# A nanobody against the ribonuclease P protein, swap by swap

The target is the ribonuclease P protein component from a Bacteroidales bacterium: MDFGFPKHEKVCFKKDIDALLESGDVVFRYPLRVLYRNNTGSECHRALFTVPKKSFKRAVVRNLLKRRMREAYRHLKHLLGGEPFCDLMFIYVAKEIKDYGSIFSKMGEILVKIAGSGTKGNDLPAADAAEVL

The starting binder is a nanobody of 116 residues: EVQLVESGGGQVETGGSLRLSCQASGSISKIGVYAWFRQRPGKEREFVATIADQLGITTYGSSVKGRFTISRDNAKSTVYLQMNSLKPEDTAVYYCYAKLKRKQSWGQGTQVTVSS

Backbone model:
């Protein structure tokens, strides 16, 4: 069993990207900002990964960071579980190049937070949620 | 519907080992995701390890890979975190997490303290 990321698990239509930008909920854990929408009517969770050109002018650096985010997602996406299925846009917001381990750790926390957004289960007791950079 | 109770936390010397347990109440035999997270003093909660579905697929945070092992015993509805080669930076409150389809649960947390 591998940790695939097939085409049908990618957000690629303009309308779906626009919906994320216009009405997506936000989870932020530096260096990642994630927009997501639940109950999309899709048969699976779908994701896309972005690195702003204004933060990194070189395409090779942007592609490196996108690859790190995709690889972390591939290994952690099962934390989202089943329904409700959602669309996710991962935005890299740091100005420096974070290593894979840092991205992986924050991805795990983000995905668990998103997975809980549509349920009434026990929530983690409030932690210091203020983002301090 | 799913409740999680952690145990096995405590104080241990650097280089020592601890095994955390997380016992779930409810229909644990259904497909689910279990994970361990930790919160170090003054830090945000961070991912430690996860084990998914009947295939036993495991993934670890980079700071614990090779030292920690997540496992589960479906007959006991229990998830374990075996922590070896402990370091002072592993000092944290450790939380068990479970997701079954539409429900998620967190445990209350168990303190692990690693002394120099």
């Amino acid at each position: 069993m591998d940790f695939g990321f097939p085409k049908h698990e990618k957000v690629c239509f303009k309308k779906d990207i626009d919906a994320l930008l216009e009405s997506g909920d936000v989870v932020f854990r530096y260096p990642l900002r994630v927009l997501y929408r639940n109950n999309t009517g899709s048969e699976c969770h779908r994701a896309l990964f972005t690195v702003p050109k204004k933060s990194f002018k070189r395409a090779v650096v942007r592609n490196l960071l996108k690859r790190r985010m995709r690889e972390a997602y591939r290994h952690l996406k099962h934390l989202l579980g089943g329904e409700p299925f959602c669309d996710l846009m991962f935005i890299y917001v740091a100005k420096e190049i974070k290593d894979y381990g840092s991205i992986f750790s924050k991805m795990g926390e983000i995905l668990v937070k998103i997975a809980g957004s549509g349920t009434k289960g026990n929530d983690l007791p409030a932690a210091d949620a203020a983002e301090v950079l | 519907e799913v409740q999680l109770v952690e145990s096995g936390g405590g104080q241990v010397e650097t280089g020592g080992s601890l095994r955390l347990s997380c016992q779930a109440s409810g229909s644990i035999s259904k497909i689910g995701v279990y994970a361990w997270f930790r919160q170090r003093p003054g830090k945000e909660r961070e991912f430690v390890a996860t084990i998914a579905d009947q295939l036993g697929i495991t993934t670890y945070g980079s700071s614990v890979k090779g030292r920690f092992t997540i496992s589960r015993d479906n007959a006991k509805s229990t998830v374990y975190l075996q922590m070896n080669s402990l370091k002072p930076e592993d000092t944290a409150v450790y939380y068990c997490y479970a997701k079954l389809k539409r429900k998620q649960s967190w445990g209350q947390g168990t303190q692990v303290t690693v002394s120099s």

The site centers on two helical stretches of the target, around H75 to L79 and F104 to G116, with the target's N-terminus at one edge. The nanobody meets it with its three CDR loops and part of its framework, where F37, F47 and W106 supply aromatic packing. Numbering is sequential along each chain, with no antibody scheme applied.

Every structure and binding outcome here is a computed prediction, and none has been measured.

## The edges of CDR2 and CDR3

Step 1 makes the binder swaps L55F and S105N, and the result ranks worse than the start. L55 only grazes the target's M1, and S105 is just as distant from the target's N122. The variant has no reliable pose, and such faint contacts don't explain why. The starting design stays.

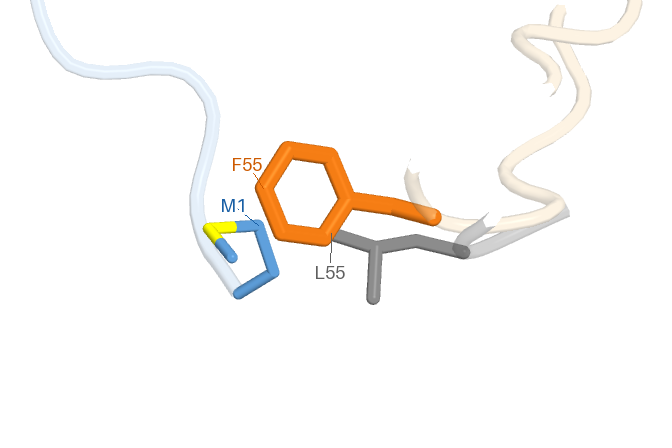
L55F near the target's M1, overlaid on the earlier pose, with the old side chain gray, the new one orange and target residues blue. Each close-up shows one of several predicted models, with close polar atoms joined by dashes; the discussion ignores those that don't recur across predictions.

## CDR3 and the target's backbone

Step 2 brings K99N and Q104V, and the design is predicted to bind more tightly. The binder's K99 packed on the target's A115 and hydrogen-bonded to its backbone; N99 bonds to the backbone of the target's L79 and L80 instead. V104 gives up a backbone bond with the target's N122, but packs on A115 as well as G116.

The binder's Y97 also gains a hydrogen bond to the target's L79 backbone, and its R102 gains bonds to the target's N38 and L80. A short amide and a compact hydrophobic side chain may let CDR3 settle against the helix ends, though neither swap can claim the credit alone. Both carry forward.

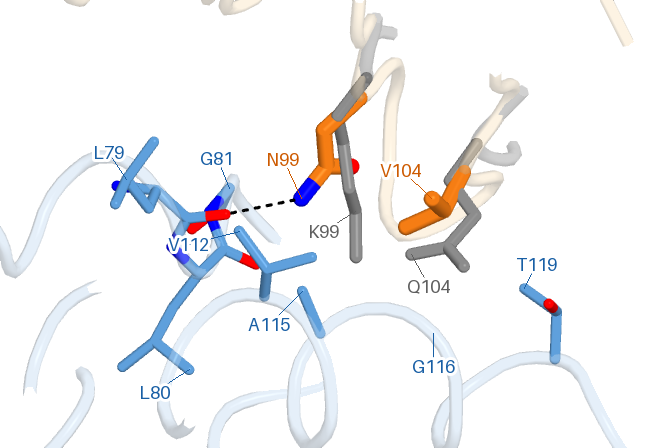
K99N and Q104V among the target's L79, L80, A115 and G116.

Step 3 tries I57M with Y97D, and it ranks far worse than the best design so far. The binder's I57 hardly reaches the target's D2, but Y97 packs on the target's L79 and V112 while bonding to the L79 backbone. No dependable pose emerges. Aspartate is probably too short for that bond and poorly suited to hydrophobic neighbors.

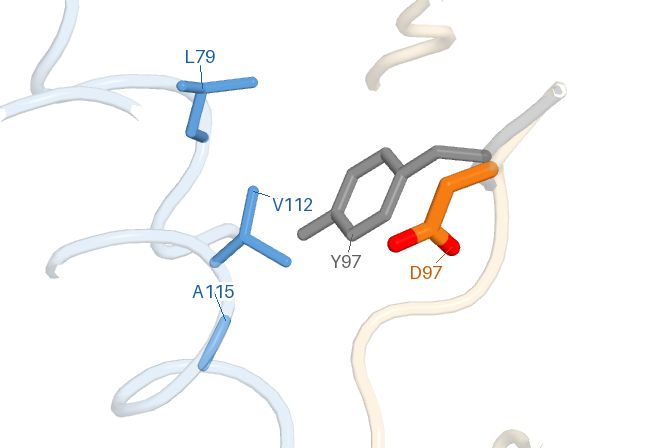
Y97D overlaid on the earlier pose, beside the target's L79, V112 and A115.

With N99K and R102S, step 4 is expected to be a much weaker binder. The binder's R102 packs along the target's G82 to P84 and hydrogen-bonds to N38 and to the backbone of L80, P84, I114 and A115. Serine cannot span that distance, and restoring lysine removes the amide at binder position 99. The prediction finds no convincing complex.

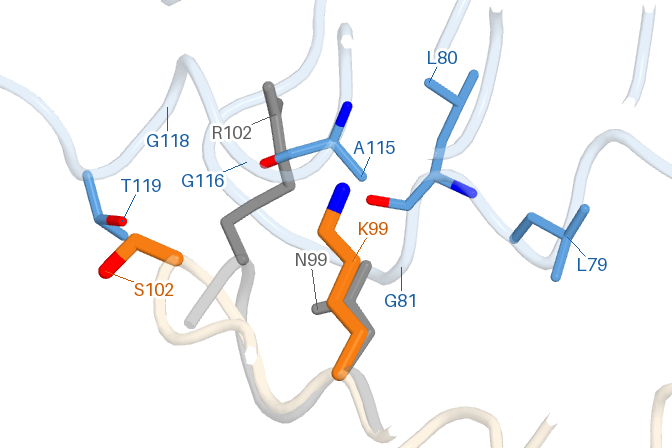
N99K and R102S overlaid on the earlier pose, near the target's L79, L80, A115 and T119.

Step 5 pairs Y97R with R102E and ranks far worse, with no trustworthy pose. Arginine's tip donates hydrogen bonds, which suits backbone carbonyls, whereas glutamate's can only accept them. The other swap puts a charge where the binder's tyrosine lay against the target's L79 and V112. Either could be responsible.

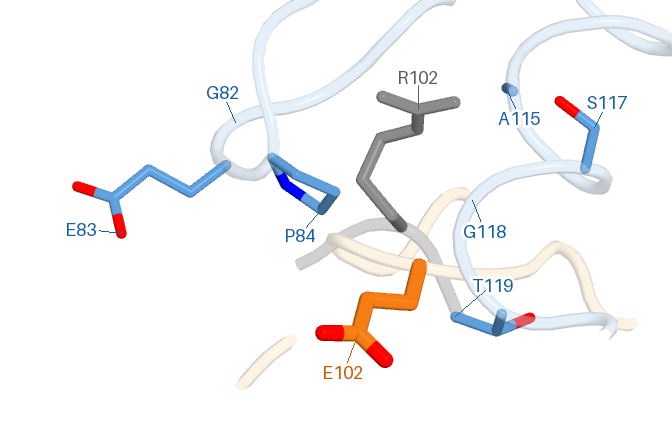
R102E overlaid on the earlier pose, among the target's G82, E83, P84 and A115.

N99S and R102T, in step 6, are predicted to weaken binding sharply. Both new side chains can form hydrogen bonds, yet the binder has no settled placement. Polarity alone seems insufficient, perhaps because these short hydroxyl side chains cannot reach the target backbone that N99 and R102 contact.

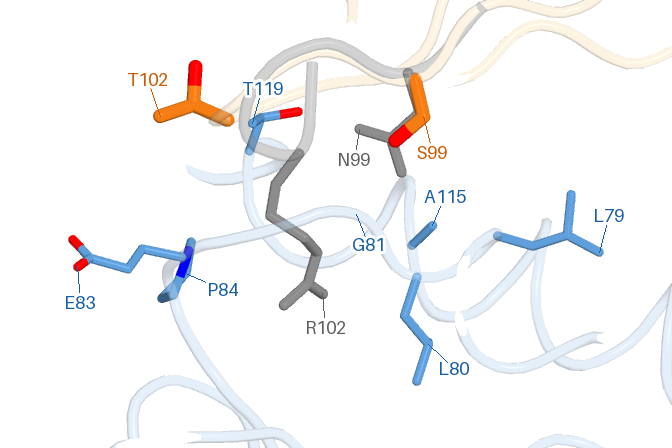
N99S and R102T overlaid on the earlier pose, near the target's L79, L80, P84 and A115.

## Across the three loops

Step 7 introduces A35Q and A52L, and the design ranks far worse. These binder alanines, in CDR1 and CDR2, just brush the target's L79 and H78 respectively. Larger side chains might crowd the helix, but without a reliable pose that remains a guess.

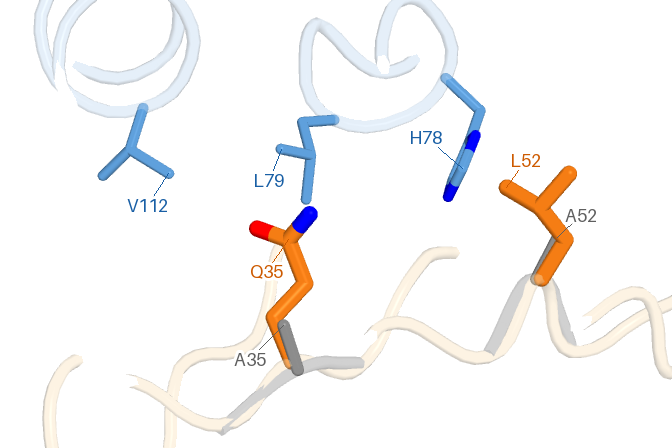
A35Q and A52L overlaid on the earlier pose, by the target's H78, L79 and V112.

Step 8 combines Y97S and R102Y, giving what is expected to be a far weaker binder with no credible pose. Serine keeps a hydroxyl at binder position 97 but lacks the ring that covers the target's L79 and V112. Tyrosine at 102 offers bulk, but is unlikely to reproduce arginine's fan of hydrogen bonds.

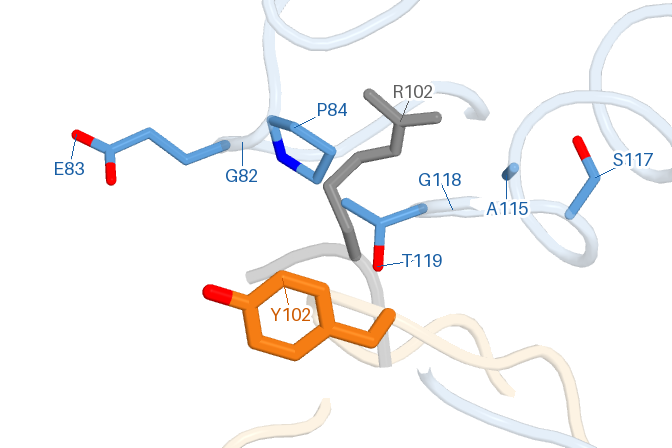
R102Y beside the target's G82, E83, P84 and A115.

In step 9, A35P and R102L rank far worse, and the complex is again uncertain. Leucine could pack on the target's P84, but its side chain makes no hydrogen bonds. Proline may also distort the binder's backbone near the target's L79. The step 2 design remains the best design so far.

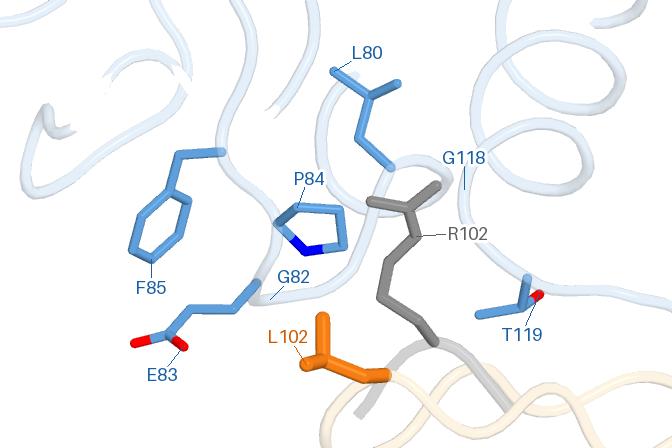
R102L near the target's L80, G82, E83 and P84.

## CDR1 and CDR2 around the target's H78

Step 10 makes A52N and D53L, and this design is predicted to bind more tightly. N52 packs on the target's H78, which the alanine scarcely reached, and a modest polar side chain plausibly suits a histidine neighbor. Binder position 53 has no steady target contact before or after, so the contacts don't show what leucine contributes.

The binder's T50 also gains packing on the target's L79. Against that, its R102 loses the bond to the target's L80, and its E44 comes near the target's like-charged E131. Both swaps carry forward.

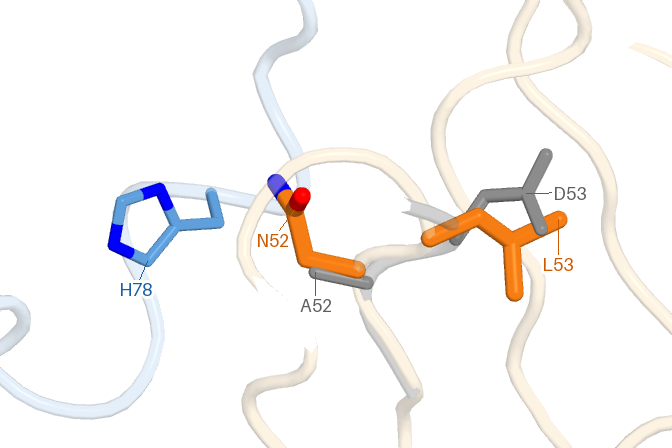
A52N and D53L with the target's H78.

V33L and T58K come in step 11, which ranks far worse and yields no dependable pose. The binder's V33 already packs on the target's H78 and L79, so leucine may be too large there. T58 makes only glancing contact with the target's F3, which says little about lysine's effect.

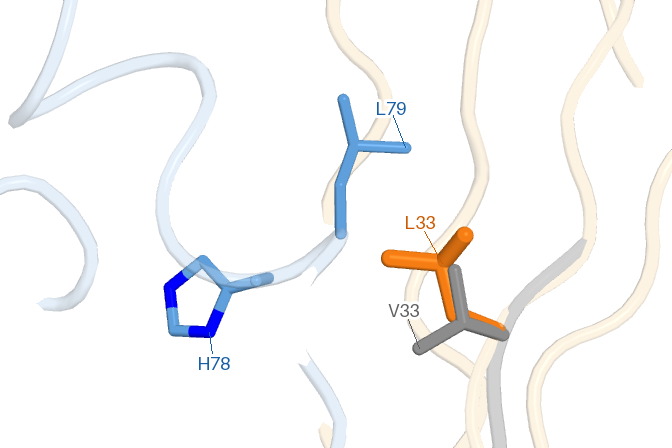
V33L overlaid on the earlier pose, against the target's H78 and L79.

Step 12 tries V33M with T59D, and predicted binding is much weaker. M33 still packs on the target's H78 and L79. D59 keeps threonine's packing on the target's H75 and F104, but bonds to the H75 side chain instead of its backbone.

Farther away, the binder's E44 and R45 lose their salt bridges to the target's K106 and E109, and its F37 leaves the target's G108. Despite new contacts from the binder's T50 and L55, the swaps may be shifting the framework away from its helix.

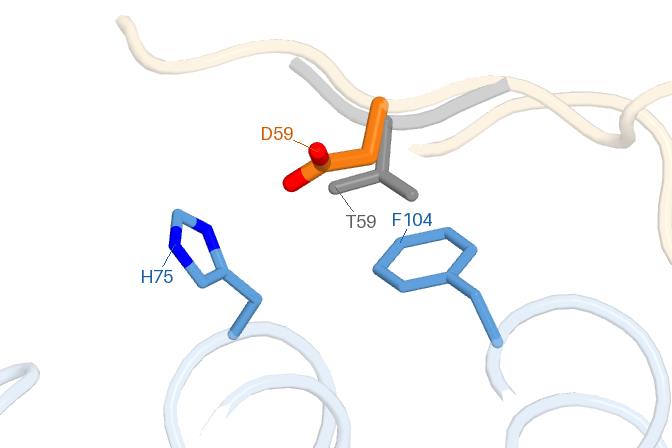
T59D by the target's H75 and F104, with the old binder overlaid on the new pose.

Step 13 makes V33A and I57E, and it ranks better. A33 keeps the packing on the target's H78 but releases L79. E57 lies against the target's M1 and F3, where isoleucine touched D2, F3 and H78.

The binder's T50 and N99 both gain hydrogen bonds to the target's H78, and its E44 moves clear of the target's E131, although its F47 and T50 lose packing on L79. Less bulk at position 33 may let H78 nestle in, which fits the leucine and methionine results, but E57 could matter too. This becomes the best design so far.

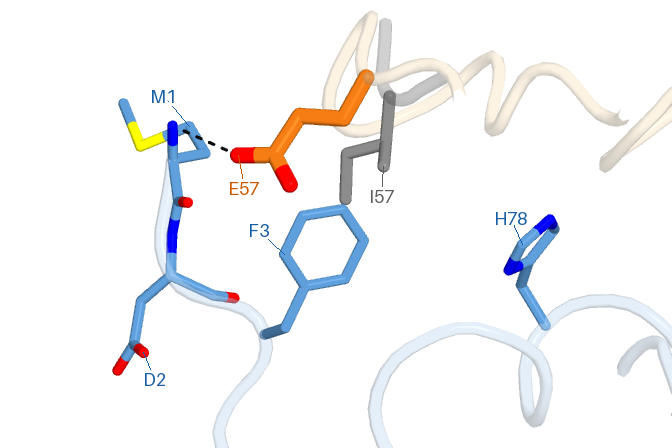
I57E among the target's M1, D2, F3 and H78.

## CDR3 along the target's L79

With N99R and K101Y, step 14 is expected to be a far weaker binder, and its pose is unresolved. N99 bonds to the backbone of the target's H78 and L79, a spacing for which arginine may be too long. The binder's K101 bonds to the target's G82 backbone to backbone, which tyrosine could in principle preserve.

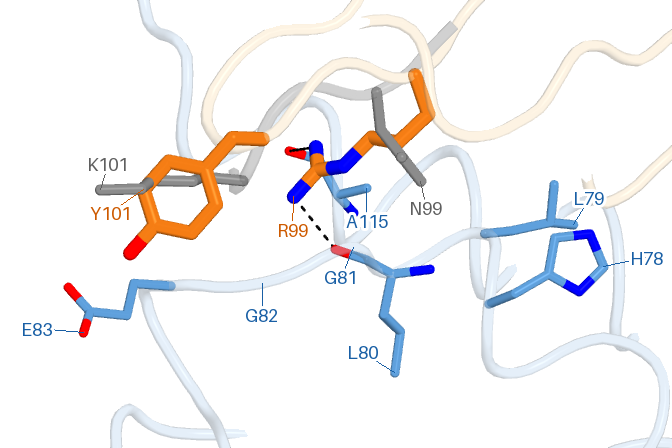
N99R and K101Y along the target's H78 to E83.

Step 15 tests Y97M and L100A, and it ranks far worse. M97 still packs on the target's V112 but loses both the packing and the hydrogen bond at L79, and the binder's N99 loses its bond to the target's H78. Binder position 100 makes no steady contact either way. The missing tyrosine is the likelier cause, though alanine could alter the loop's shape.

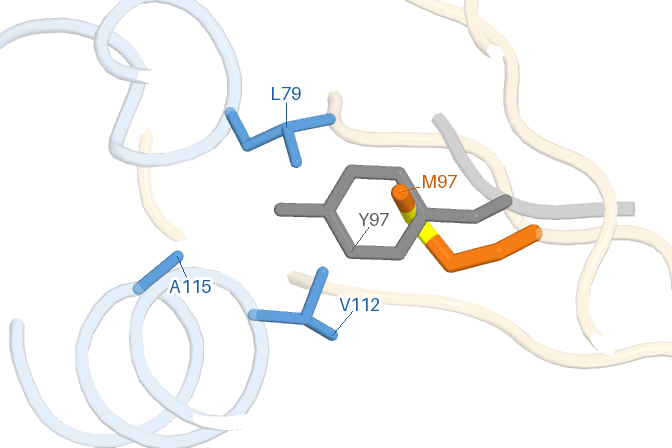
Y97M beside the target's L79, V112 and A115.

N99K and K103G, in step 16, are predicted to bind much more weakly. K99 packs on the target's L79 to G81 and A115, and bonds to the L80 backbone in place of H78 and L79. Binder position 103 stays marginal to the target's T119, though glycine may loosen the loop.

New salt bridges join the binder's R45 and R102 to the target's D128 and E83. Meanwhile, the binder's R102, E44 and E57 lose contacts with the target's N38, K106 and F3 respectively. Fresh contacts need not mean a better fit.

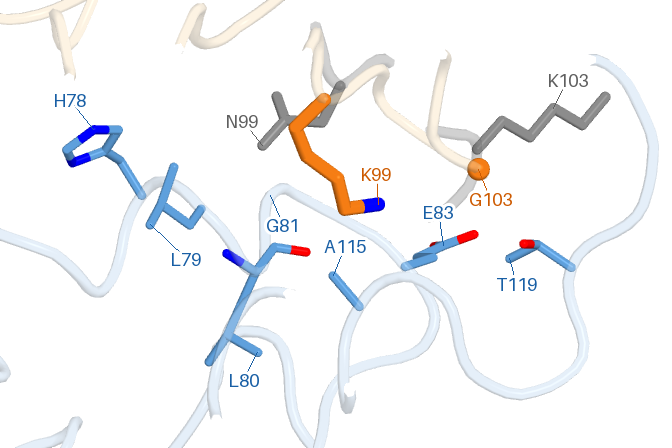
N99K and K103G near the target's L79, L80, A115 and T119.

Step 17 combines Y97M and N99K and ranks far worse, with no reliable pose. It replaces both binder side chains that bond to the target's L79 backbone, which probably leaves CDR3 poorly anchored.

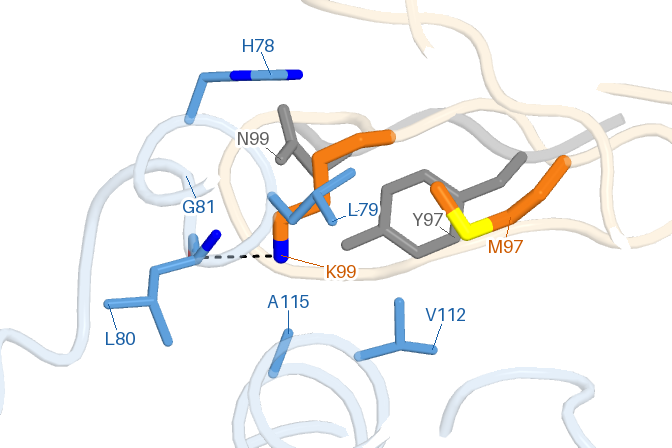
Y97M and N99K around the target's H78, L79, V112 and A115.

## The whole interface

The best design overall comes from step 13 and carries V33A, A52N, D53L, I57E, K99N and Q104V. It ranks far better than the start, and its interface is predicted with confidence.

Its sequence is: EVQLVESGGGQVETGGSLRLSCQASGSISKIGAYAWFRQRPGKEREFVATINLQLGETTYGSSVKGRFTISRDNAKSTVYLQMNSLKPEDTAVYYCYANLKRKVSWGQGTQVTVSS

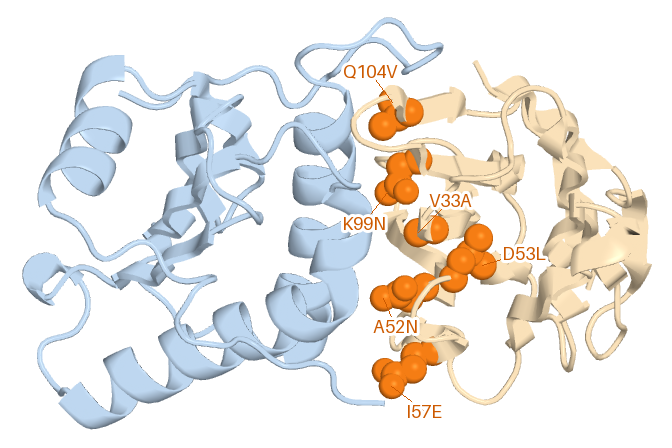
The final complex, with the target pale blue, the binder pale orange and the side chains changed from the start as orange spheres.

The predictions favor a CDR3 that hydrogen-bonds to the target's backbone. That means tyrosine at binder position 97 against the target's L79 and V112, asparagine at 99 for H78 and L79, and arginine at 102 reaching N38, P84, I114 and A115. A compact valine at binder position 104 covers the target's A115 and G116.

Around the target's H78, they favor a small binder residue at 33 and modest polar ones at 50 and 52. The binder's F37, F47 and W106 provide aromatic packing on the target's L76, F104 and V112, while its E44 pairs with the target's K106.

The changes to avoid are added bulk at binder positions 33 and 35, and any of the tested replacements for Y97, N99 or R102. Because swaps always came in pairs, these preferences are inferred from patterns across steps.